The terminase small subunit from Microbacteriaceae presents a chemically mixed site. Its helices expose leucine, valine, methionine and alanine, while acidic side chains cluster at a neighboring loop. A binder must cover the nonpolar surface without stranding polar groups, its own or the target's, away from water.

Target sequence: MVARSVSVAAREGTTRELLEATRDRIAQAVEDEKTPARDLAALTKRLMETVREIEAIDAREAEAGNGEEVADGKFSAEAV

Starting nanobody: EVQLVESGGGLVQAGGSLRLSCVASGIGADVDYMAWYRQPPGNERDWVATIRRETIAYADSVKGRFTVSRDNAKNTLYLQMNSLEPEDTATYYCWDLRKLIWGQGTLVTVSS

Here is the predicted structure of the unmutated complex.
């Protein structure tokens, strides 16, 4: 099993940037009057899914900080 | 900051009608680029309709039964739901597609 603590965090940081870029491109396509109405279904659904994936990363990082505040024992990280 | 609040949900028998409202409030609020989504109990969210200024698109499952409209003076988006079926049971959300925010939802239950 690959150790996922460090590599997952790095991968998720890159993934978040890609998801945010994707979110922005989809939102622009939905707003564009040249986009056919029939495409709005797929684009709007993908936008929702992309936002959910970003939220899932944020929730996972909050939980993966297991002991971030409590068991971390590193008070200086909170000061900055 | 803009907030969206959905309302108008409730219990209705199959074949019935409901009208949902989504009020956008706050500085910069508008309803120009909006969508309706729904989340059936225990399932993923489904797209219902998108309104892009004057263009409205509907999911195939609701075409002919649901109608989106809006009142720009009140910053309110409406979803008129007719000929409701038990499969329409869900929490309905409005979503601002430019600001990427949505409300807390309003529950619609359609009983047979």
């Amino acid at each position: 099993m690959v150790a996922r603590s460090v590599s997952v965090a790095a991968r998720e940081g890159t993934t978040r940037e890609l998801l945010e870029a994707t979110r922005d491109r989809i939102a622009q396509a939905v707003e564009d009057e040249k986009t056919p109405a029939r495409d709005l279904a797929a684009l709007t659904k993908r936008l929702m899914e992309t936002v959910r994936e970003i939220e899932a990363i944020d929730a996972r990082e909050a939980e993966a900080g297991n002991g971030e505040e409590v068991a971390d024992g590193k008070f200086s990280a909170e000061a900055v | 900051e803009v907030q969206l609040v959905e309302s108008g949900g409730g219990l209705v028998q199959a074949g019935g009608s409901l009208r949902l409202s989504c009020v956008a409030s706050g500085i910069g609020a508008d309803v120009d680029y909006m969508a309706w989504y729904r989340q059936p109990p225990g399932n993923e969210r489904d797209w219902v309709a998108t309104i892009r200024r004057e263009t409205i698109a509907y999911a195939d499952s609701v075409k002919g039964r649901f109608t989106v409209s809006r009142d720009n003076a009140k910053n309110t988006l409406y979803l008129q739901m007719n000929s409701l079926e038990p499969e329409d049971t869900a929490t309905y959300y409005c979503w601002d597609l430019r600001k990427l925010i949505w409300g807390q939802g309003t529950l619609v239950t359609v009983s047979s």

All structures here are models, so every effect on binding is a prediction, not a measurement. Residues are numbered sequentially along each chain, not by an antibody scheme. Each step makes swaps in the parent, the best nanobody so far.

## Step 1: Positions 52, 55 and 95

We begin with lysine in place of Arg52, arginine in place of Thr55 and phenylalanine in place of Trp95. In CDR2, Arg52 hydrogen-bonds to the target's backbone at Val30, Asp32 and Thr35, while Thr55 grazes its Ala37 and Leu40. Trp95, in CDR3, lies against the target's Leu47, Met48 and Val51.

Weighed against the parent, the variant is predicted to bind worse. It has no reliable modeled position on the target, so contacts cannot identify the cause.

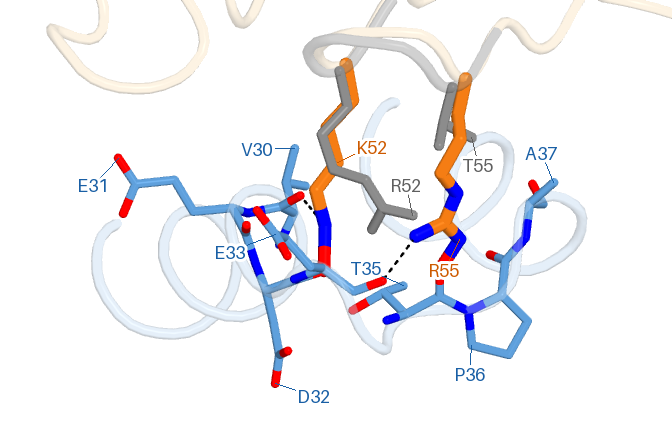
Lys52 and Arg55 near the target's Val30 to Ala37, with old side chains gray, new ones orange and target residues blue. Only one of the repeated predictions is pictured each time, with dashes for its possible hydrogen bonds; the discussion ignores those that don't recur across predictions.

## Step 2: Positions 33 and 34

In CDR1, phenylalanine goes in place of Tyr33, which rests on the target's Glu31, and valine in place of Met34, which has no lasting target contact.

These swaps yield a binder predicted to grip far more firmly, and it becomes the parent. Phe33 still meets Glu31, and Val34 makes no steady contact. Elsewhere, the binder's Leu97 gains the target's Thr44 and Leu47, and Leu100 replaces Trp95 and Trp102 against the target's Val51, while the binder's Tyr37 loses a hydrogen bond. The interface may have settled differently, but neither swap can be credited alone.

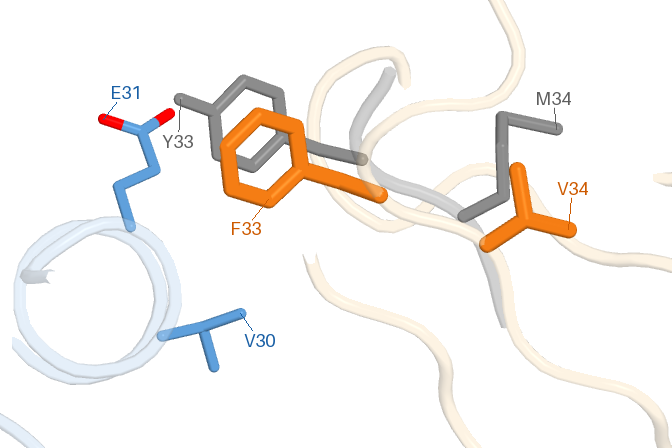
The Phe33 and Val34 swaps, with the target's Val30 and Glu31.

## Step 3: Positions 33 and 97

Next come isoleucine in place of Phe33, which contacts the target's Glu31, and lysine in place of Leu97, which covers its Thr44 and Leu47.

The pair renders the binder far less potent in the prediction, with no dependable placement. Burying lysine's charge against leucine would be costly, though losing the ring at 33 may also matter.

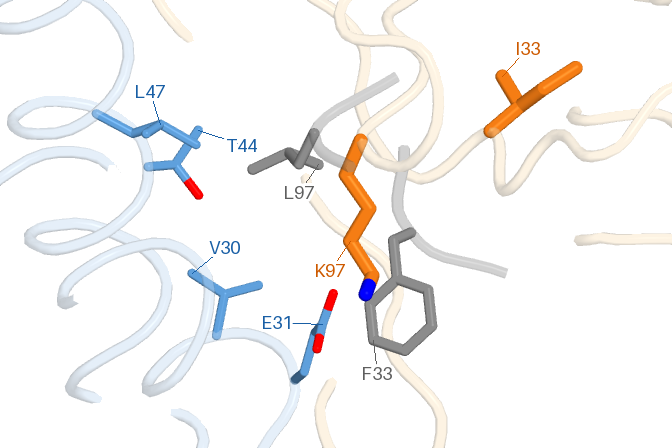
Lys97 and Ile33 overlaid on the parent's pose, near the target's Val30, Glu31, Thr44 and Leu47.

## Step 4: Positions 52 and 97

Glutamate goes in place of Arg52, which bonds to the target's backbone at Asp32 and Thr35, and glutamine in place of Leu97, over its Thr44 and Leu47.

The variant is expected to underperform the parent badly, and its pose is uncertain. Glutamate would bring negative charge to an acidic loop, and glutamine a polar amide to a largely nonpolar patch.

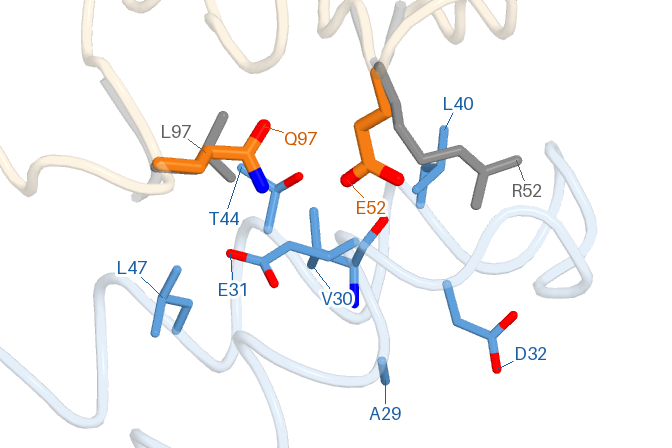
Glu52 and Gln97 superimposed on the parent's pose, near the target's Glu31, Asp32, Thr44 and Leu47.

## Step 5: Positions 55 and 98

Here proline stands in place of Thr55, which now presses on the target's Ala37 and Leu40, and glycine in place of Arg98, which forms a salt bridge with its Glu31.

This form is predicted to grip much less tightly and finds no convincing pose. Proline restricts the backbone and glycine loosens it, so either could disturb a binding loop.

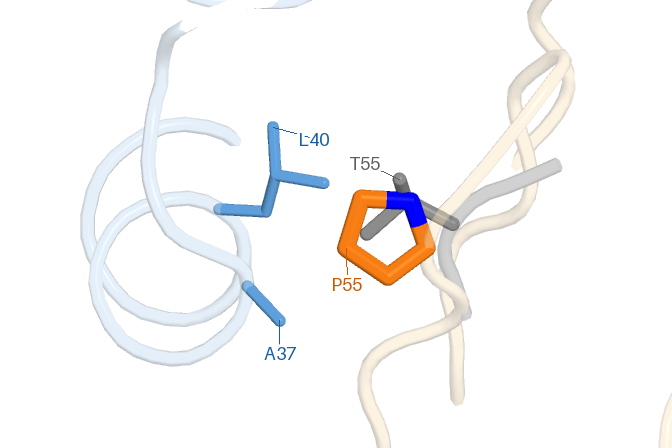
Pro55 beside the target's Ala37 and Leu40.

## Step 6: Positions 54 and 97

Aspartate goes in place of Glu54, which has no stable target contact, and methionine in place of Leu97, against the target's Thr44 and Leu47.

Think of this pair as a predicted upgrade, and the new parent. Asp54 makes no steady contact, and Met97 keeps both of leucine's partners. A flexible nonpolar chain may fit them better, although the contacts do not show why binding should improve.

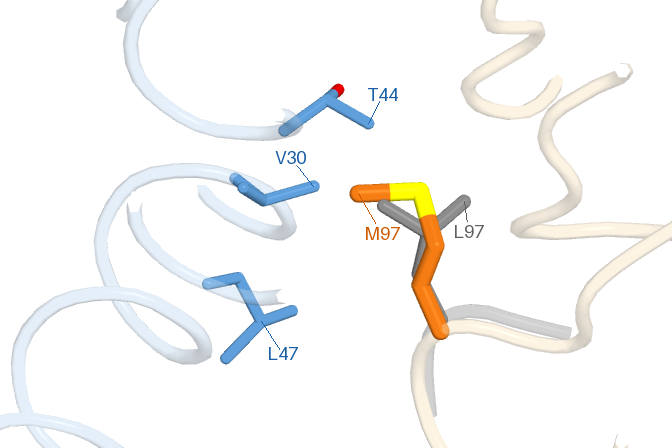
Met97 with the target's Val30, Thr44 and Leu47.

## Step 7: Positions 35 and 95

Asparagine goes in place of Ala35, which brushes the target's Thr44, and glutamate in place of Trp95, which covers its Leu47 and Met48.

Set beside the parent, the variant's predicted binding is far worse, and no clear pose emerges. Trading a broad ring for a carboxylate probably uncovers nonpolar surface, while asparagine may crowd alanine's space.

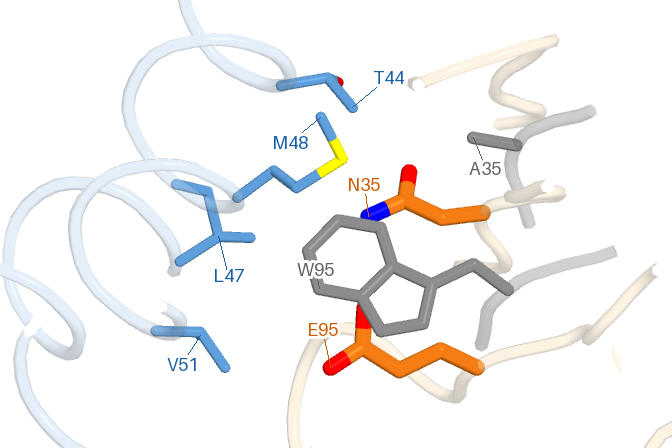
Glu95 and Asn35 with the target's Thr44, Leu47, Met48 and Val51.

## Step 8: Positions 33, 52 and 98

We put valine in place of Phe33 and lysine in place of both Arg52 and Arg98. All three old residues meet the target's Glu31, Arg98 now only faintly, and Arg52 makes three hydrogen bonds to its backbone.

The resulting binder is expected to grip far less firmly. Val33 only skims the target's Val30 and Glu31. Lys52 retains two backbone bonds but loses the one to Val30, and Lys98 contacts Glu31. With the charges conserved, poorer shape fit is a plausible cause.

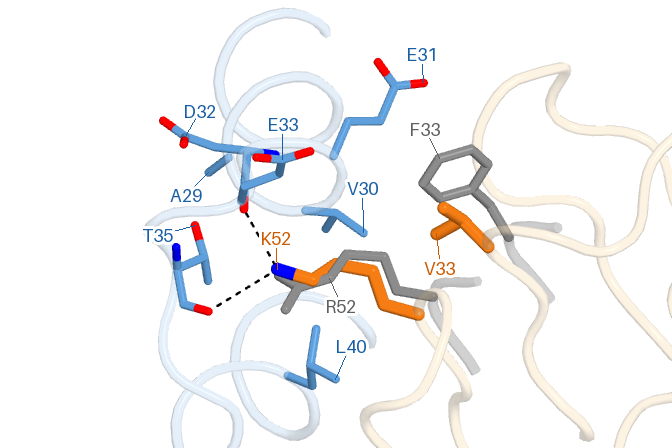
Lys52 and Val33 near the target's Val30, Glu31, Asp32 and Thr35.

## Step 9: Positions 50, 95 and 98

This step has valine in place of Thr50, arginine in place of Trp95 and lysine in place of Arg98. The old residues respectively hydrogen-bond to the target's Thr44, cover its Leu47 and Met48, and graze its Glu31.

The swaps leave the binder much less potent by prediction, without a trustworthy pose. Valine resembles threonine but lacks the bonding hydroxyl, and arginine probably suits the nonpolar patch poorly.

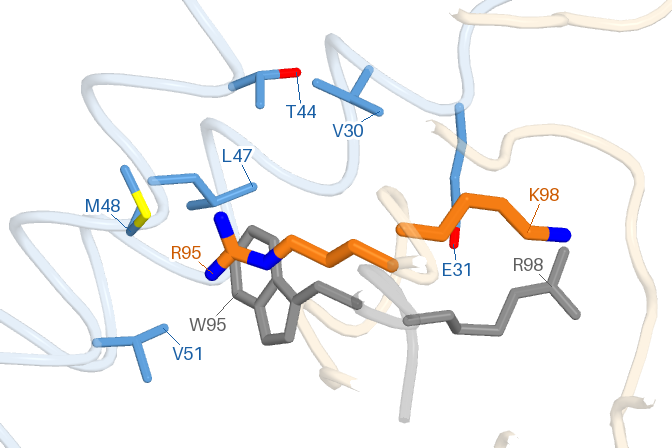
Arg95 and Lys98 with the target's Glu31, Leu47 and Met48.

## Step 10: Positions 33, 35 and 100

Tyrosine returns in place of Phe33, beside the target's Glu31. Serine goes in place of Ala35, at the edge of its Thr44, and proline in place of Leu100, on its Val51.

The variant is predicted to fall far short of the parent and cannot be placed reliably. Tyr33 was compatible with a pose in the starting design, so suspicion also falls on the added hydroxyl at 35 and on proline distorting CDR3.

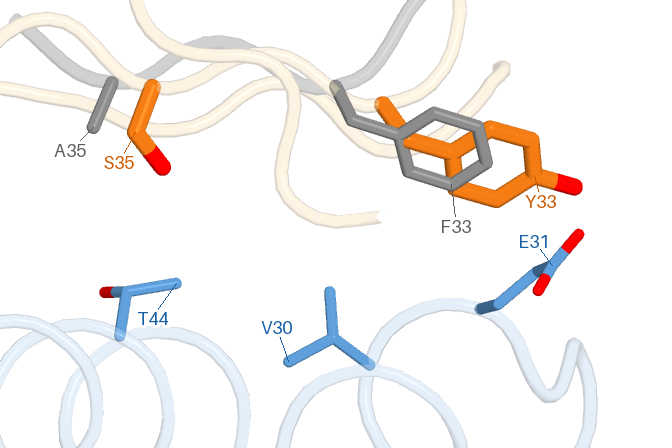
Tyr33 and Ser35 with the target's Val30, Glu31 and Thr44.

## Step 11: Positions 52 and 57

Asparagine goes in place of Arg52, with its three bonds to the target's backbone, and valine in place of Ala57, which sits on the target's Leu40.

This form is expected to hold less tightly. Asn52 touches Leu40 and keeps only the bond to the target's Val30, while Val57 spreads across its Ala37, Leu40 and Ala41. Those added contacts may reflect crowding, and the effects of the two swaps cannot be separated.

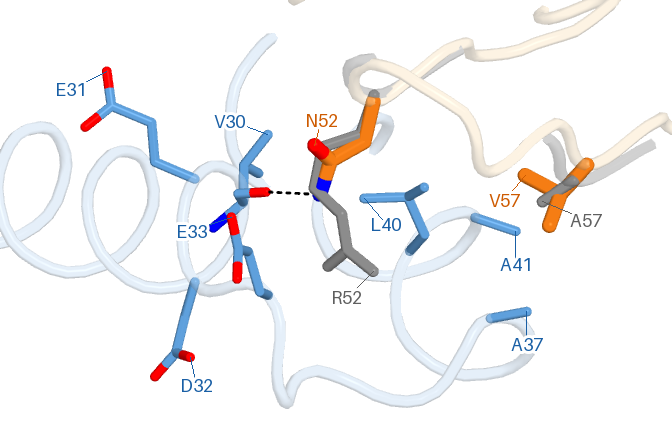
Asn52 and Val57 near the target's Val30, Ala37, Leu40 and Ala41.

## Step 12: Positions 95 and 100

Tyrosine goes in place of Trp95, over the target's Leu47 and Met48, and phenylalanine in place of Leu100, on its Val51.

Count this as a predicted downgrade. Tyr95 retains only Leu47, and Phe100 lies instead against the target's Arg23, Asp24 and Ala27. The binder's Trp102 shifts from Met48 to Val51, and its Met97 loses the target's Thr44. The framework gains a hydrogen bond and a salt bridge, which apparently fail to repay the disturbed packing.

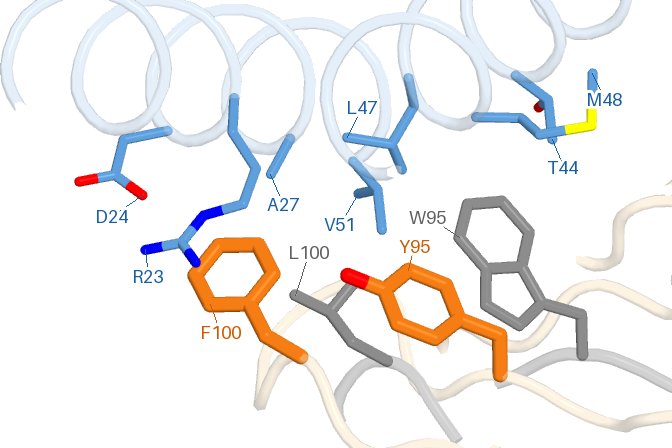
Tyr95 and Phe100 with the target's Arg23, Asp24, Ala27, Leu47 and Met48.

## Step 13: Positions 50 and 95

We try isoleucine in place of Thr50, the hydrogen-bond partner of the target's Thr44, and arginine in place of Trp95, on its Leu47 and Met48.

In comparison with the parent, predicted binding is far worse, with no settled pose. As in step 9, a lost hydroxyl accompanies a charge on nonpolar surface, and either could be responsible.

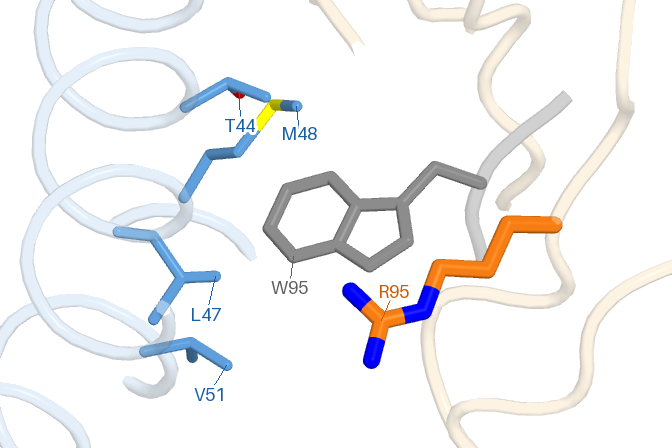
Arg95 near the target's Thr44, Leu47, Met48 and Val51.

## Step 14: Positions 33 and 57

Leucine goes in place of Phe33, against the target's Glu31, and serine in place of Ala57, against its Leu40.

These swaps yield a binder with a weaker predicted grip. Leu33 reaches the target's Val30 as well as Glu31, but Ser57 only brushes its Ala37, Leu40 and Ala41. A hydroxyl may suit that nonpolar surface poorly, or leucine may be an imperfect substitute for a flat ring.

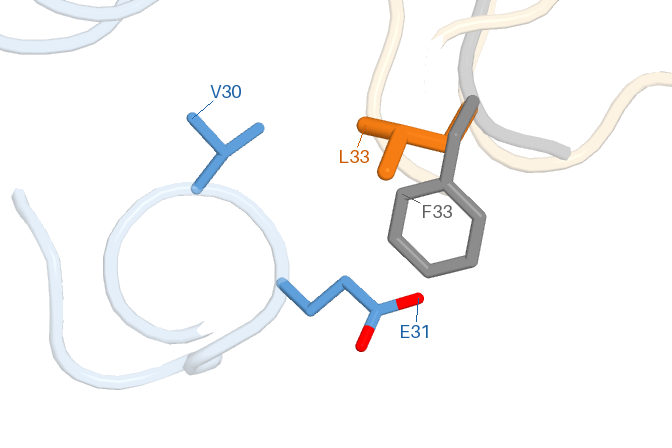
Leu33 with the target's Val30 and Glu31.

## Step 15: Positions 33 and 55

Asparagine goes in place of Phe33, on the target's Glu31, and tyrosine in place of Thr55, on its Ala37 and Leu40.

The pair renders the binder far less potent in the model, leaving its position uncertain. Asparagine offers little nonpolar surface, and tyrosine may be too bulky beside the target's helix.

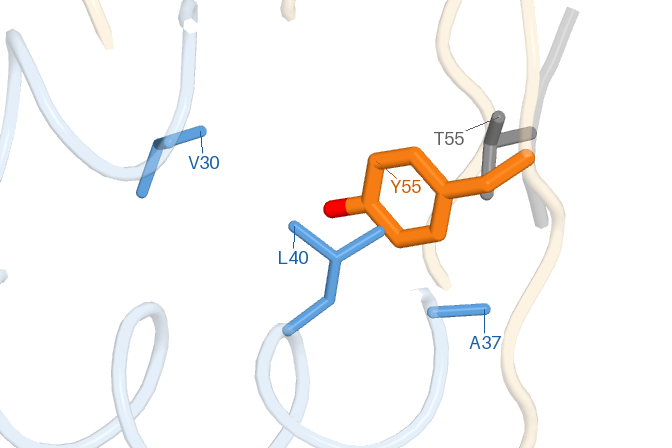
Tyr55 laid onto the parent's pose, near the target's Val30, Ala37 and Leu40.

## Step 16: Positions 52, 55 and 98

Threonine goes in place of Arg52, alanine in place of Thr55 and isoleucine in place of Arg98. The old residues respectively bond to the target's backbone around its acidic loop, contact its Ala37 and Leu40, and graze its Glu31.

The variant is predicted to outperform the parent and replaces it. Thr52 gives up the backbone bonds and rests on Leu40, Ala55 keeps Ala37, and Ile98 lies against the target's Ala27 and Glu31. The binder's Phe33 gains the target's Val30 and its Thr50 gains Leu40, although its Asp54 approaches the like-charged target Glu33. Closer nonpolar packing seems to outweigh the lost bonds, so Arg52 is dispensable in this combination.

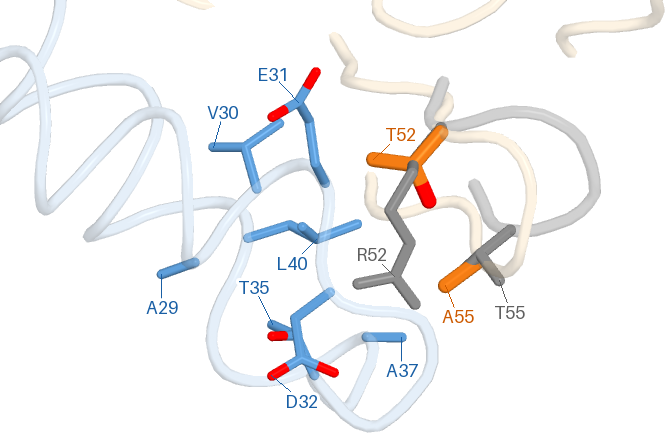
Thr52 and Ala55 near the target's Val30, Glu31, Ala37 and Leu40.

## Step 17: Positions 55, 56 and 97

Threonine goes in place of both Ala55, on the target's Ala37, and Ile56, which skims its Ala37 and Leu40. Leucine returns in place of Met97, which now spans the target's Val30, Thr44 and Leu47.

This form is predicted to grip less tightly. Thr55 regains Leu40 and Thr56 grazes Ala37, but Leu97 keeps only Leu47. Together with step 6, this suggests that methionine's reach is useful, though neither step isolates it.

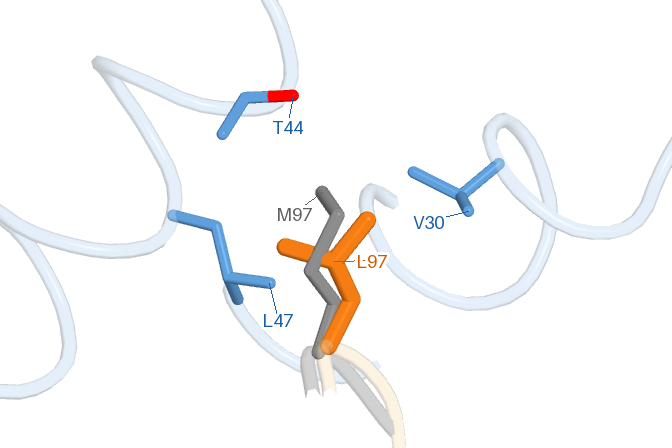
Leu97 with the target's Val30, Thr44 and Leu47.

## Step 18: Positions 33 and 57

Lysine goes in place of Phe33, which covers the target's Val30 and Glu31, and tryptophan in place of Ala57, on its Leu40.

Regard this as a large predicted downgrade, with no credible pose. Lysine could in principle pair with Glu31 but would sacrifice the ring's packing, and tryptophan probably overfills alanine's space.

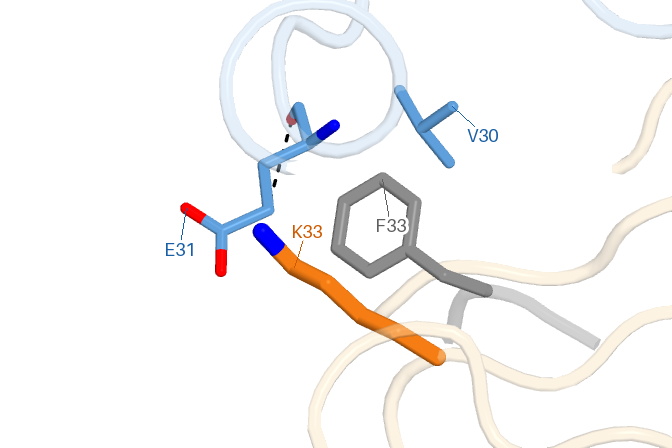
Lys33 beside the target's Val30 and Glu31.

## What the target wants

The best design comes from step 16, carries Phe33, Val34, Thr52, Asp54, Ala55, Met97 and Ile98, and is predicted to bind far better than the start.

Final nanobody: EVQLVESGGGLVQAGGSLRLSCVASGIGADVDFVAWYRQPPGNERDWVATITRDAIAYADSVKGRFTVSRDNAKNTLYLQMNSLEPEDTATYYCWDMIKLIWGQGTLVTVSS

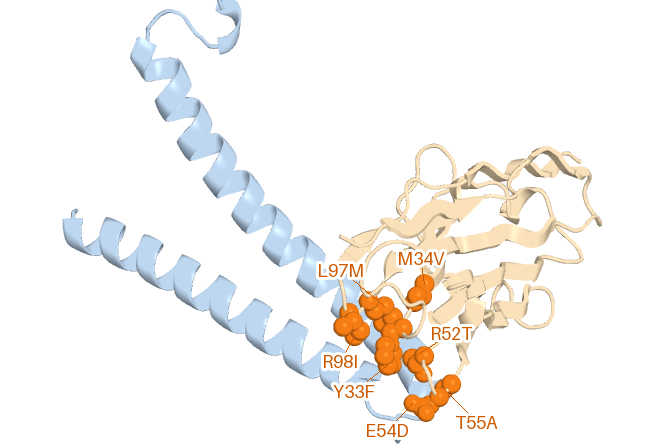
The final complex, with the target pale blue, the binder pale orange and side chains that differ from the start as orange spheres.

Because swaps always came in groups, preferences at single positions are inferences. The predictions favor a nonpolar core, with the binder's Trp95, Met97 and Leu100 covering the target's Leu47, Met48 and Val51, supported by framework Tyr37, Trp47 and Trp102. They favor phenylalanine at binder position 33 and isoleucine at 98 around the target's Glu31, where packing can apparently serve without a salt bridge.

Along the target's Ala37 and Leu40, the models prefer small binder residues: Thr52, Ala55 and Ala57, with Thr50 keeping its hydrogen bond to the target's Thr44. They disfavor variants with charged or polar replacements at binder positions 33, 95 and 97, bulky ones at 55 and 57, or proline at 55 or 100.